Mutating a minibinder against a DUF59 domain-containing protein

The surface this binder covers on its target, a DUF59 domain-containing protein from Eisenbacteria bacterium, is built largely from loops. One loop mixes acidic and aliphatic side chains, a second presents threonines, a proline and aromatic rings, and a mostly hydrophobic stretch near the C-terminus completes the site. The 84-residue minibinder lays its first and fourth helices across this surface.

The target sequence: MNENPNDATSNATSNAAAGATPAGEAAASNAPSQQELAIRGALETVMDPEINLSVIDLGLIREVNVTEGKTLVRMMLTTPFCPYAPQMIADVKQAATSVVPQETEVEIMPDAWSPDLMPDPGLLGYSF

The starting binder: DRRRRRRLLLAALRRLRRKLEILEELPGGTDDYAENADDDDGDTDEAFRFYADSPEDFPDDYEEWYDYYMAKARIIIYILERLD

Here is the predicted structure of the unmutated complex.
């Protein structure tokens, strides 16, 4: 009957293992990173030379992906013939690199842009 | 801010219309001189020929620039309609 008192190894009654559960399988949100938001903020200064609205206002910036050592910006052009595309691409690279100082690659998407891709009128100052 | 944005967009649209008018300019814009033929010496056609535009005055990429300016103008109009 008294074999267990001296071997008080049963002090392993700690429930701390239950508190350290890896049940922290968090449903990672799809929220943009702080760096992505900062890059999009800087891109508001990159303007279309004919419309004088930013590439953000026109919905031209389709993806901003920041990984270690590389920033990828995927953008559209409003027109298939765009004589100012090289200037706009350079401005996008410069703006993104100024916020996250690493290589920025700009990929021009082959898909046709349409006005429906612009943010709702609420971004232009009003919602319906 | 909305009033200022509308004014800037209207100015951009006006500039695009002027560029389109230059591209759409037609040869033979001196037809009014033909109506003064009562006073001429019969060589009016040679004078018109000197002032008539030539097809070679149009740029090689006219169609691409026309489509470019038309597309930009349509975008501005689309935005203006949504600022109402």
């Amino acid at each position: 009957m008294n074999e267990n008192p001296n071997d008080a190894t049963s002090n392993a009654t700690s429930n701390a293992a239950a508190g350290a559960t890896p049940a922290g399988e968090a449903a990672a949100s799809n929220a943009p990173s702080q760096q992505e938001l900062a890059i999009r903020g800087a891109l508001e200064t990159v303007m279309d030379p004919e419309i004088n609205l930013s590439v953000i206002d026109l919905g031209l910036i389709r993806e901003v992906n920041v990984t270690e050592g590389k920033t990828l910006v995927r953008m559209m052009l409003t027109t298939p013939f765009c004589p100012y595309a090289p200037q706009m691409i350079a401005d996008v690279k410069q703006a993104a690199t100024s916020v996250v100082p690493q290589e920025t690659e700009v990929e021009i998407m082959p898909d046709a842009w349409s006005p429906d891709l612009m943010p709702d009128p609420g971004l232009l100052g009003y919602s319906f | 801010d909305r009033r200022r944005r509308r004014r800037l967009l209207l100015a951009a649209l006006r500039r695009l219309r002027r560029k389109l008018e230059i591209l759409e300019e037609l040869p033979g814009g001196t037809d009014d001189y033909a109506e003064n033929a009562d006073d001429d010496d019969g060589d009016t056609d040679e004078a018109f020929r000197f002032y008539a535009d030539s097809p070679e005055d149009f740029p090689d990429d006219y169609e691409e620039w026309y489509d470019y300016y038309m597309a930009k103008a349509r975008i501005i109009i689309y935005i203006l309609e949504r600022l109402d």

However plausible they look, the structures and binding effects described here are all computed, with none measured. Each variant is made from the best design so far, called the incumbent, and is compared with it. Mutations are always in the binder.

1. Q: Does E64→Y + W65→H confer improved recognition of the target? A: No, predicted recognition worsens. These neighbours on helix 4 face the target's aromatic loop, where E64 rests against F81 and W65 against F81 and P83. The new tyrosine reaches both target residues, but histidine keeps only P83. Binder Y68 also loses target F81, and binder Y78 loses target M118. The smaller, more polar histidine may cover this hydrophobic patch poorly, although the pair does not isolate either mutation.

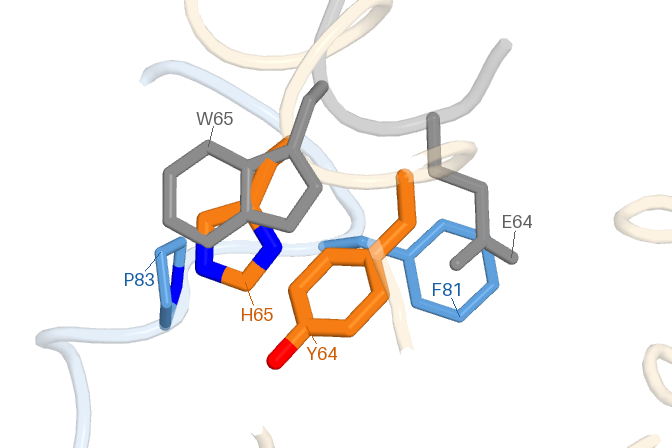
E64→Y + W65→H beside target F81 and P83, with old side chains in gray, new ones in orange and target residues in blue. These views use one predicted model apiece and draw its polar contacts as dashes; only those that persist from model to model count as bonds in the text.

2. Q: Is the K72→A variant worth pursuing for binding? A: No, it is predicted to bind worse. K72, on helix 4, forms a salt bridge with target D48, hydrogen-bonds to T78 and lies along E50 and I51. Alanine retains only I51. Binder Y68 picks up a hydrogen bond to target D48 but gives up T79 and F81, and binder W65 also loses F81. The acidic loop probably suits both the charge and the reach of lysine, and alanine offers neither.

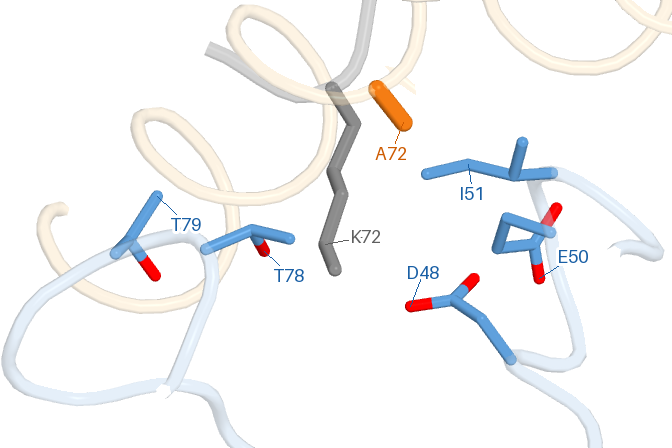
K72→A with target D48, E50, I51, T78 and T79.

3. Q: Is binding impaired by A12→S? A: No, predicted binding is preserved. A12, on helix 1, only grazes target E50 and I51, whereas serine's hydroxyl makes a hydrogen bond to the E50 backbone. A polar group must shed water to form such a bond, which may cancel the benefit here. The starting design remains the incumbent.

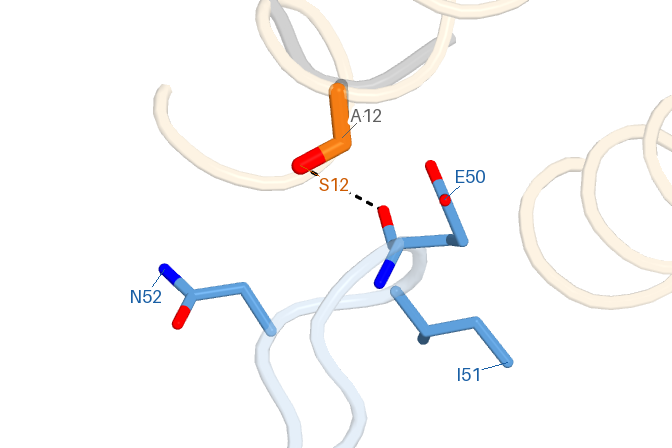
A12→S next to target E50, I51 and N52.

4. Q: After L9→Q + K19→E, how well does this binder bind? A: Far less well than before, according to the prediction. On helix 1 of the incumbent, L9 brushes target I51 and L53, and K19 forms a salt bridge with target E50. The variant cannot be placed reliably on the target, so its contacts are unknown. Glutamate would be expected to repel E50, and glutamine would put a polar group beside hydrophobic side chains. Either or both could be responsible.

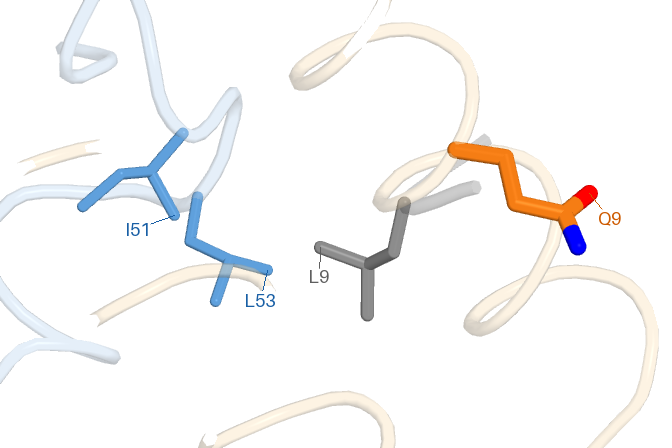
L9→Q near target I51 and L53.

5. Q: Does R5→L confer improved recognition of the target? A: Yes, modelled recognition improves. R5, early in helix 1, leans on target L53 and hydrogen-bonds to the backbone of L124. Leucine trades these contacts for packing against target L124 and F128. A compact hydrophobic side chain appears to suit that leucine and phenylalanine better than a long, charged one, even at the price of a hydrogen bond. This variant becomes the incumbent, and R5→L is carried forward.

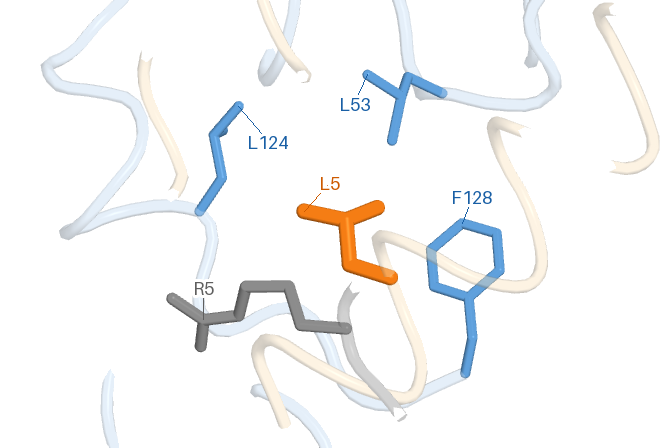
R5→L with target L53, L124 and F128, the old binder laid onto the new pose.

6. Q: Is the L9→V + E64→F variant worth pursuing for binding? A: No, it is expected to bind much worse. L9 lightly touches target I51, while the shorter valine has no lasting contact. On helix 4, phenylalanine sits against target P83, whereas E64 meets F81. Binder L5, W65 and Y68 also lose target F128, F81 and T79, respectively. Losses on both helices suggest that the binder sits less snugly overall, but the blame cannot be assigned to one mutation.

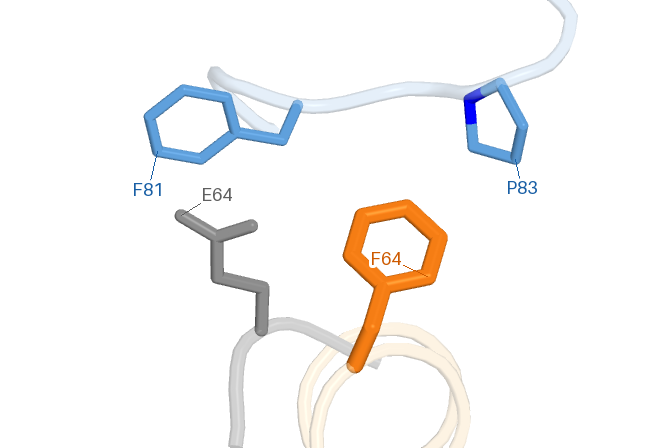
E64→F beside target F81 and P83.

7. Q: Is binding impaired by Y68→M + I76→Q? A: Yes, predicted binding is severely impaired. On helix 4, Y68 spans two target loops, touching E50 in one and T79, F81, P83 and Y84 in the other, while I76 rests on target I51. No trustworthy bound arrangement emerges for the variant. Methionine lacks tyrosine's broad ring and hydroxyl, and glutamine makes a hydrophobic contact polar, so both are plausible causes.

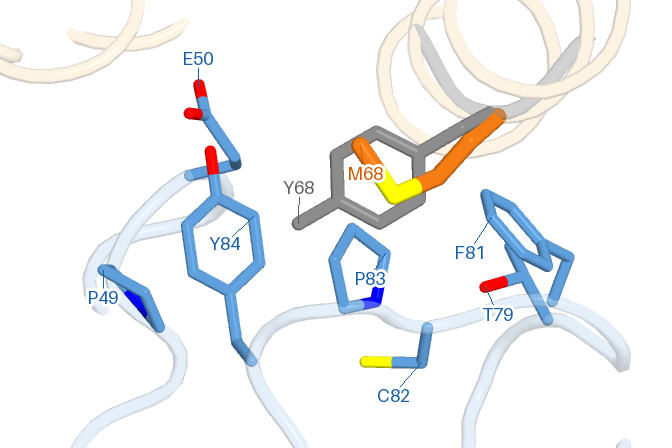
Y68→M among target residues including E50, T79, F81, P83 and Y84.

8. Q: After D1→N + A12→S, how well does this binder bind? A: Probably better than before, as computed. At the binder's N-terminus, D1 only skims target G125 and Y126, while N1 makes backbone-to-backbone hydrogen bonds with G125 and F128. Because these use the main chain, any effect of removing the negative charge is presumably indirect. Binder S12 bonds to the backbone of target E50 and I51 and nestles against I51. A12→S alone is neutral in variant 3, which hints at a role for asparagine, but that variant also lacks L5, so the credit stays with the pair. Both mutations join R5→L in the new incumbent.

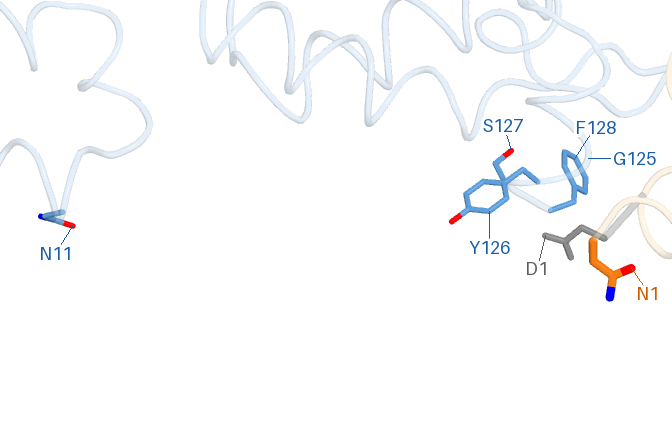
D1→N with target N11, G125, Y126, S127 and F128.

9. Q: Does L9→Y + W65→M confer improved recognition of the target? A: No, predicted recognition worsens sharply. In this incumbent L9 sits against target L53, but the bulkier tyrosine makes only glancing contact with I51, N52 and L53. Methionine at binder position 65 keeps target F81 and P83 and loses Y84. Binder N1 also loses its backbone bonds, and binder L5 parts from target L124. Tyrosine may displace the start of helix 1 while methionine covers less of the aromatic loop, though their effects cannot be separated.

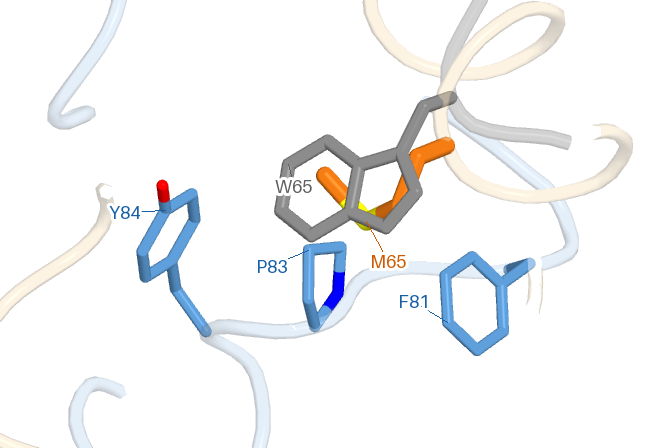
W65→M beside target F81, P83 and Y84.

10. Q: Is the E64→Y variant worth pursuing for binding? A: Not for binding, which is predicted to be about unchanged. Tyrosine keeps the contact with target F81, adds a hydrogen bond to its backbone and reaches P83. These gains may be offset elsewhere, since binder W65 loses F81 and binder S12 and Y68 lose their hydrogen bonds to target E50. The result makes W65→H the likelier problem in variant 1, although the background differs. The incumbent stays.

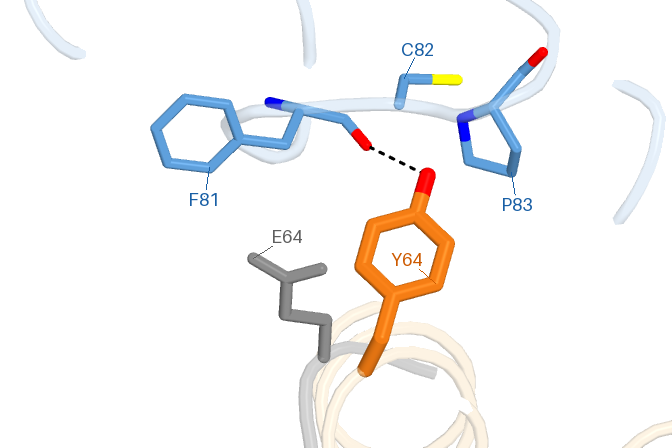
E64→Y with target F81, C82 and P83.

11. Q: Is binding impaired by A11→R? A: No, modelled binding is preserved. Position 11 lies on helix 1, but neither alanine nor arginine makes sustained contact with the target. The added charge apparently finds no partner, and the mutation is not kept.

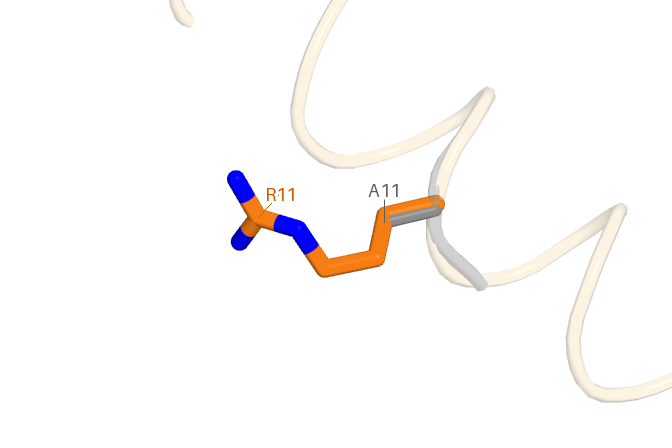
A11→R, with no target residue close enough to be drawn.

12. Q: After D67→R, how well does this binder bind? A: It is expected to bind about as well as before. This reverses a charge on helix 4, at a position where neither side chain engages the target. Binder R15 gains a hydrogen bond to the backbone of target E50, with no evident benefit, and the incumbent is unchanged.

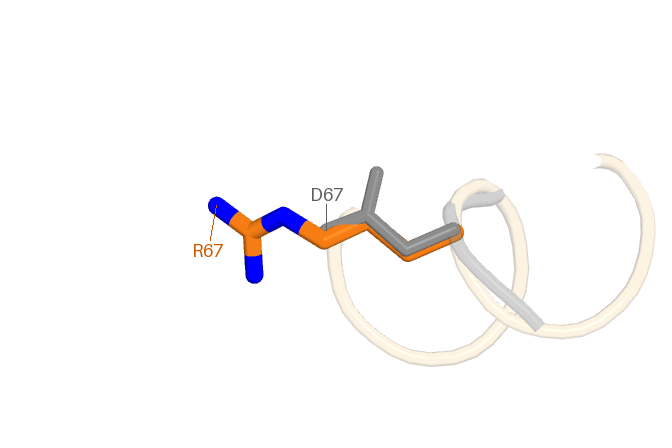
D67→R, with no target residue near enough to show.

13. Q: Does D67→R + R74→G confer improved recognition of the target? A: No; predicted recognition is essentially unaffected. Neither helix 4 position holds a contact with the target before or after mutation. Glycine generally destabilizes helices, but no such cost shows in this comparison. Neither mutation is carried forward.

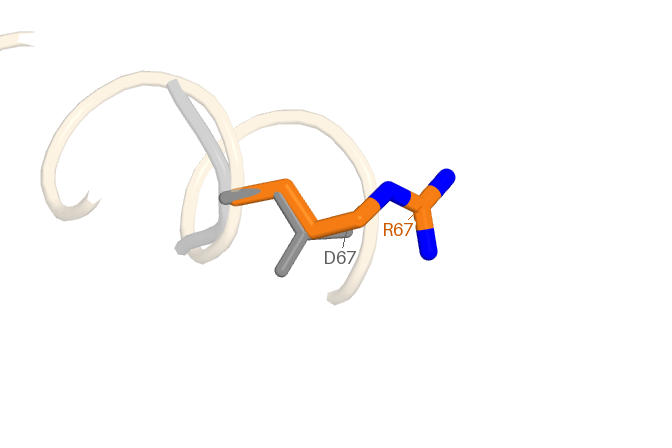
D67→R in the paired variant, with no target residue within drawing range.

14. Q: Is the R2→V variant worth pursuing for binding? A: Not for binding; the prediction is about the same. R2, at the start of helix 1, lies against target G125, which the shorter valine scarcely reaches. Binder S12 also loses its bond to the backbone of target E50. Both contacts seem dispensable in this setting, and the incumbent stands.

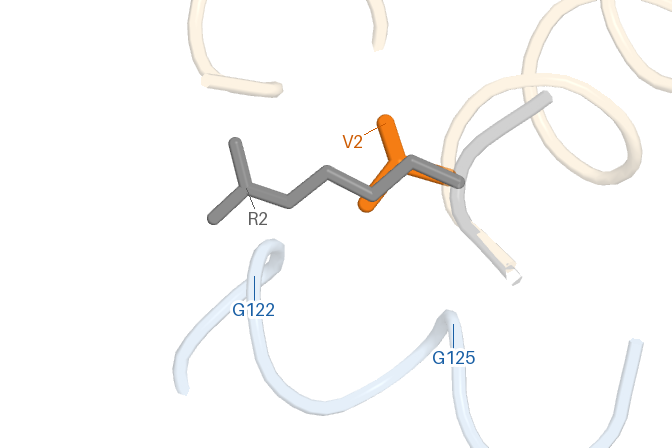
R2→V near target G122 and G125.

15. Q: Is binding impaired by L16→R? A: Yes, it is greatly impaired in the prediction. L16, on helix 1, rests against target E50, and with arginine in its place no dependable pose is found. A positive charge beside a glutamate might look attractive, but binder K19 already pairs with E50. Leucine may fit against the nonpolar stem of that glutamate, in a space where a longer, charged side chain is hard to accommodate.

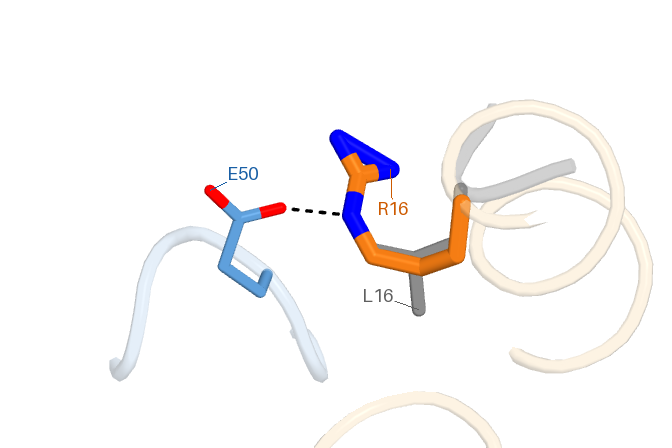
L16→R beside target E50.

16. Q: After L8→V + Y68→H, how well does this binder bind? A: Probably less well than before, as modelled. On helix 1, L8 touches target N52, whereas valine touches F128. Histidine at binder position 68 keeps tyrosine's hydrogen bond to target E50 and adds one to T79, but no longer reaches F81 or Y84. Binder K72 gains a salt bridge to target E50, while binder L16 and K19 lose their packing and salt bridge there, and binder N1 loses its bond to target F128. The new polar contacts may not make up for the smaller ring, though valine could also contribute.

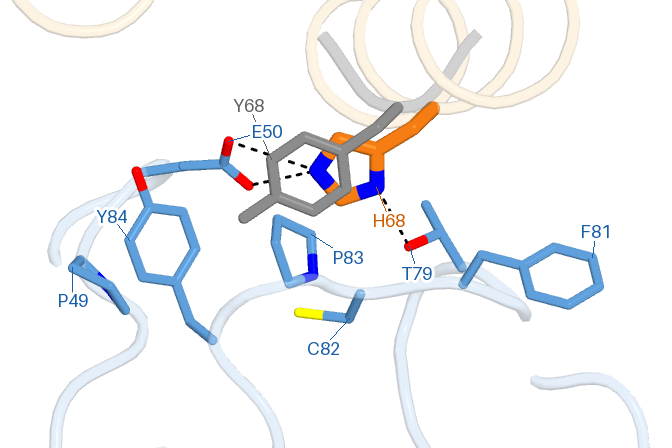
Y68→H among target residues including E50, T79, F81, C82, P83 and Y84.

The best design overall is variant 8, which carries D1→N + R5→L + A12→S and is predicted to bind far better than the starting binder.

Its sequence: NRRRLRRLLLASLRRLRRKLEILEELPGGTDDYAENADDDDGDTDEAFRFYADSPEDFPDDYEEWYDYYMAKARIIIYILERLD

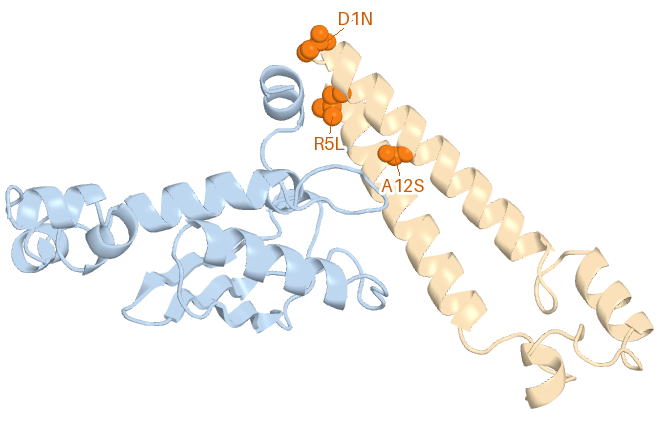
The whole final complex, with the target in pale blue, the binder in pale orange and the side chains changed by D1→N + R5→L + A12→S as orange spheres.

The predictions favor a binder whose helix 4 bridges the target's acidic and aromatic loops. Binder K72 supplies a long, positive side chain for target D48, while the large rings of binder W65 and Y68 cover target F81, P83 and Y84. Every variant that replaces either ring fares worse, though always alongside another mutation. Farther along, binder I75, I76, Y78 and I79 provide a hydrophobic face for target I51, W113, P115 and M118, a role inferred mainly from their contacts.

On helix 1, the predictions favor leucine at position 5 against target L124 and F128, and N1 together with S12, both bonding to the target's backbone. They also support keeping binder L16 against target E50 and, with less certainty because the mutations are paired, binder L9 and K19. The substitutions tried at positions 2, 11, 67 and 74, and tyrosine at 64, offer no predicted gain. The clearest things to avoid are trimming K72 to alanine and putting arginine at position 16: even beside an acidic loop, this target appears to reward positive charge only where the side chain also fits.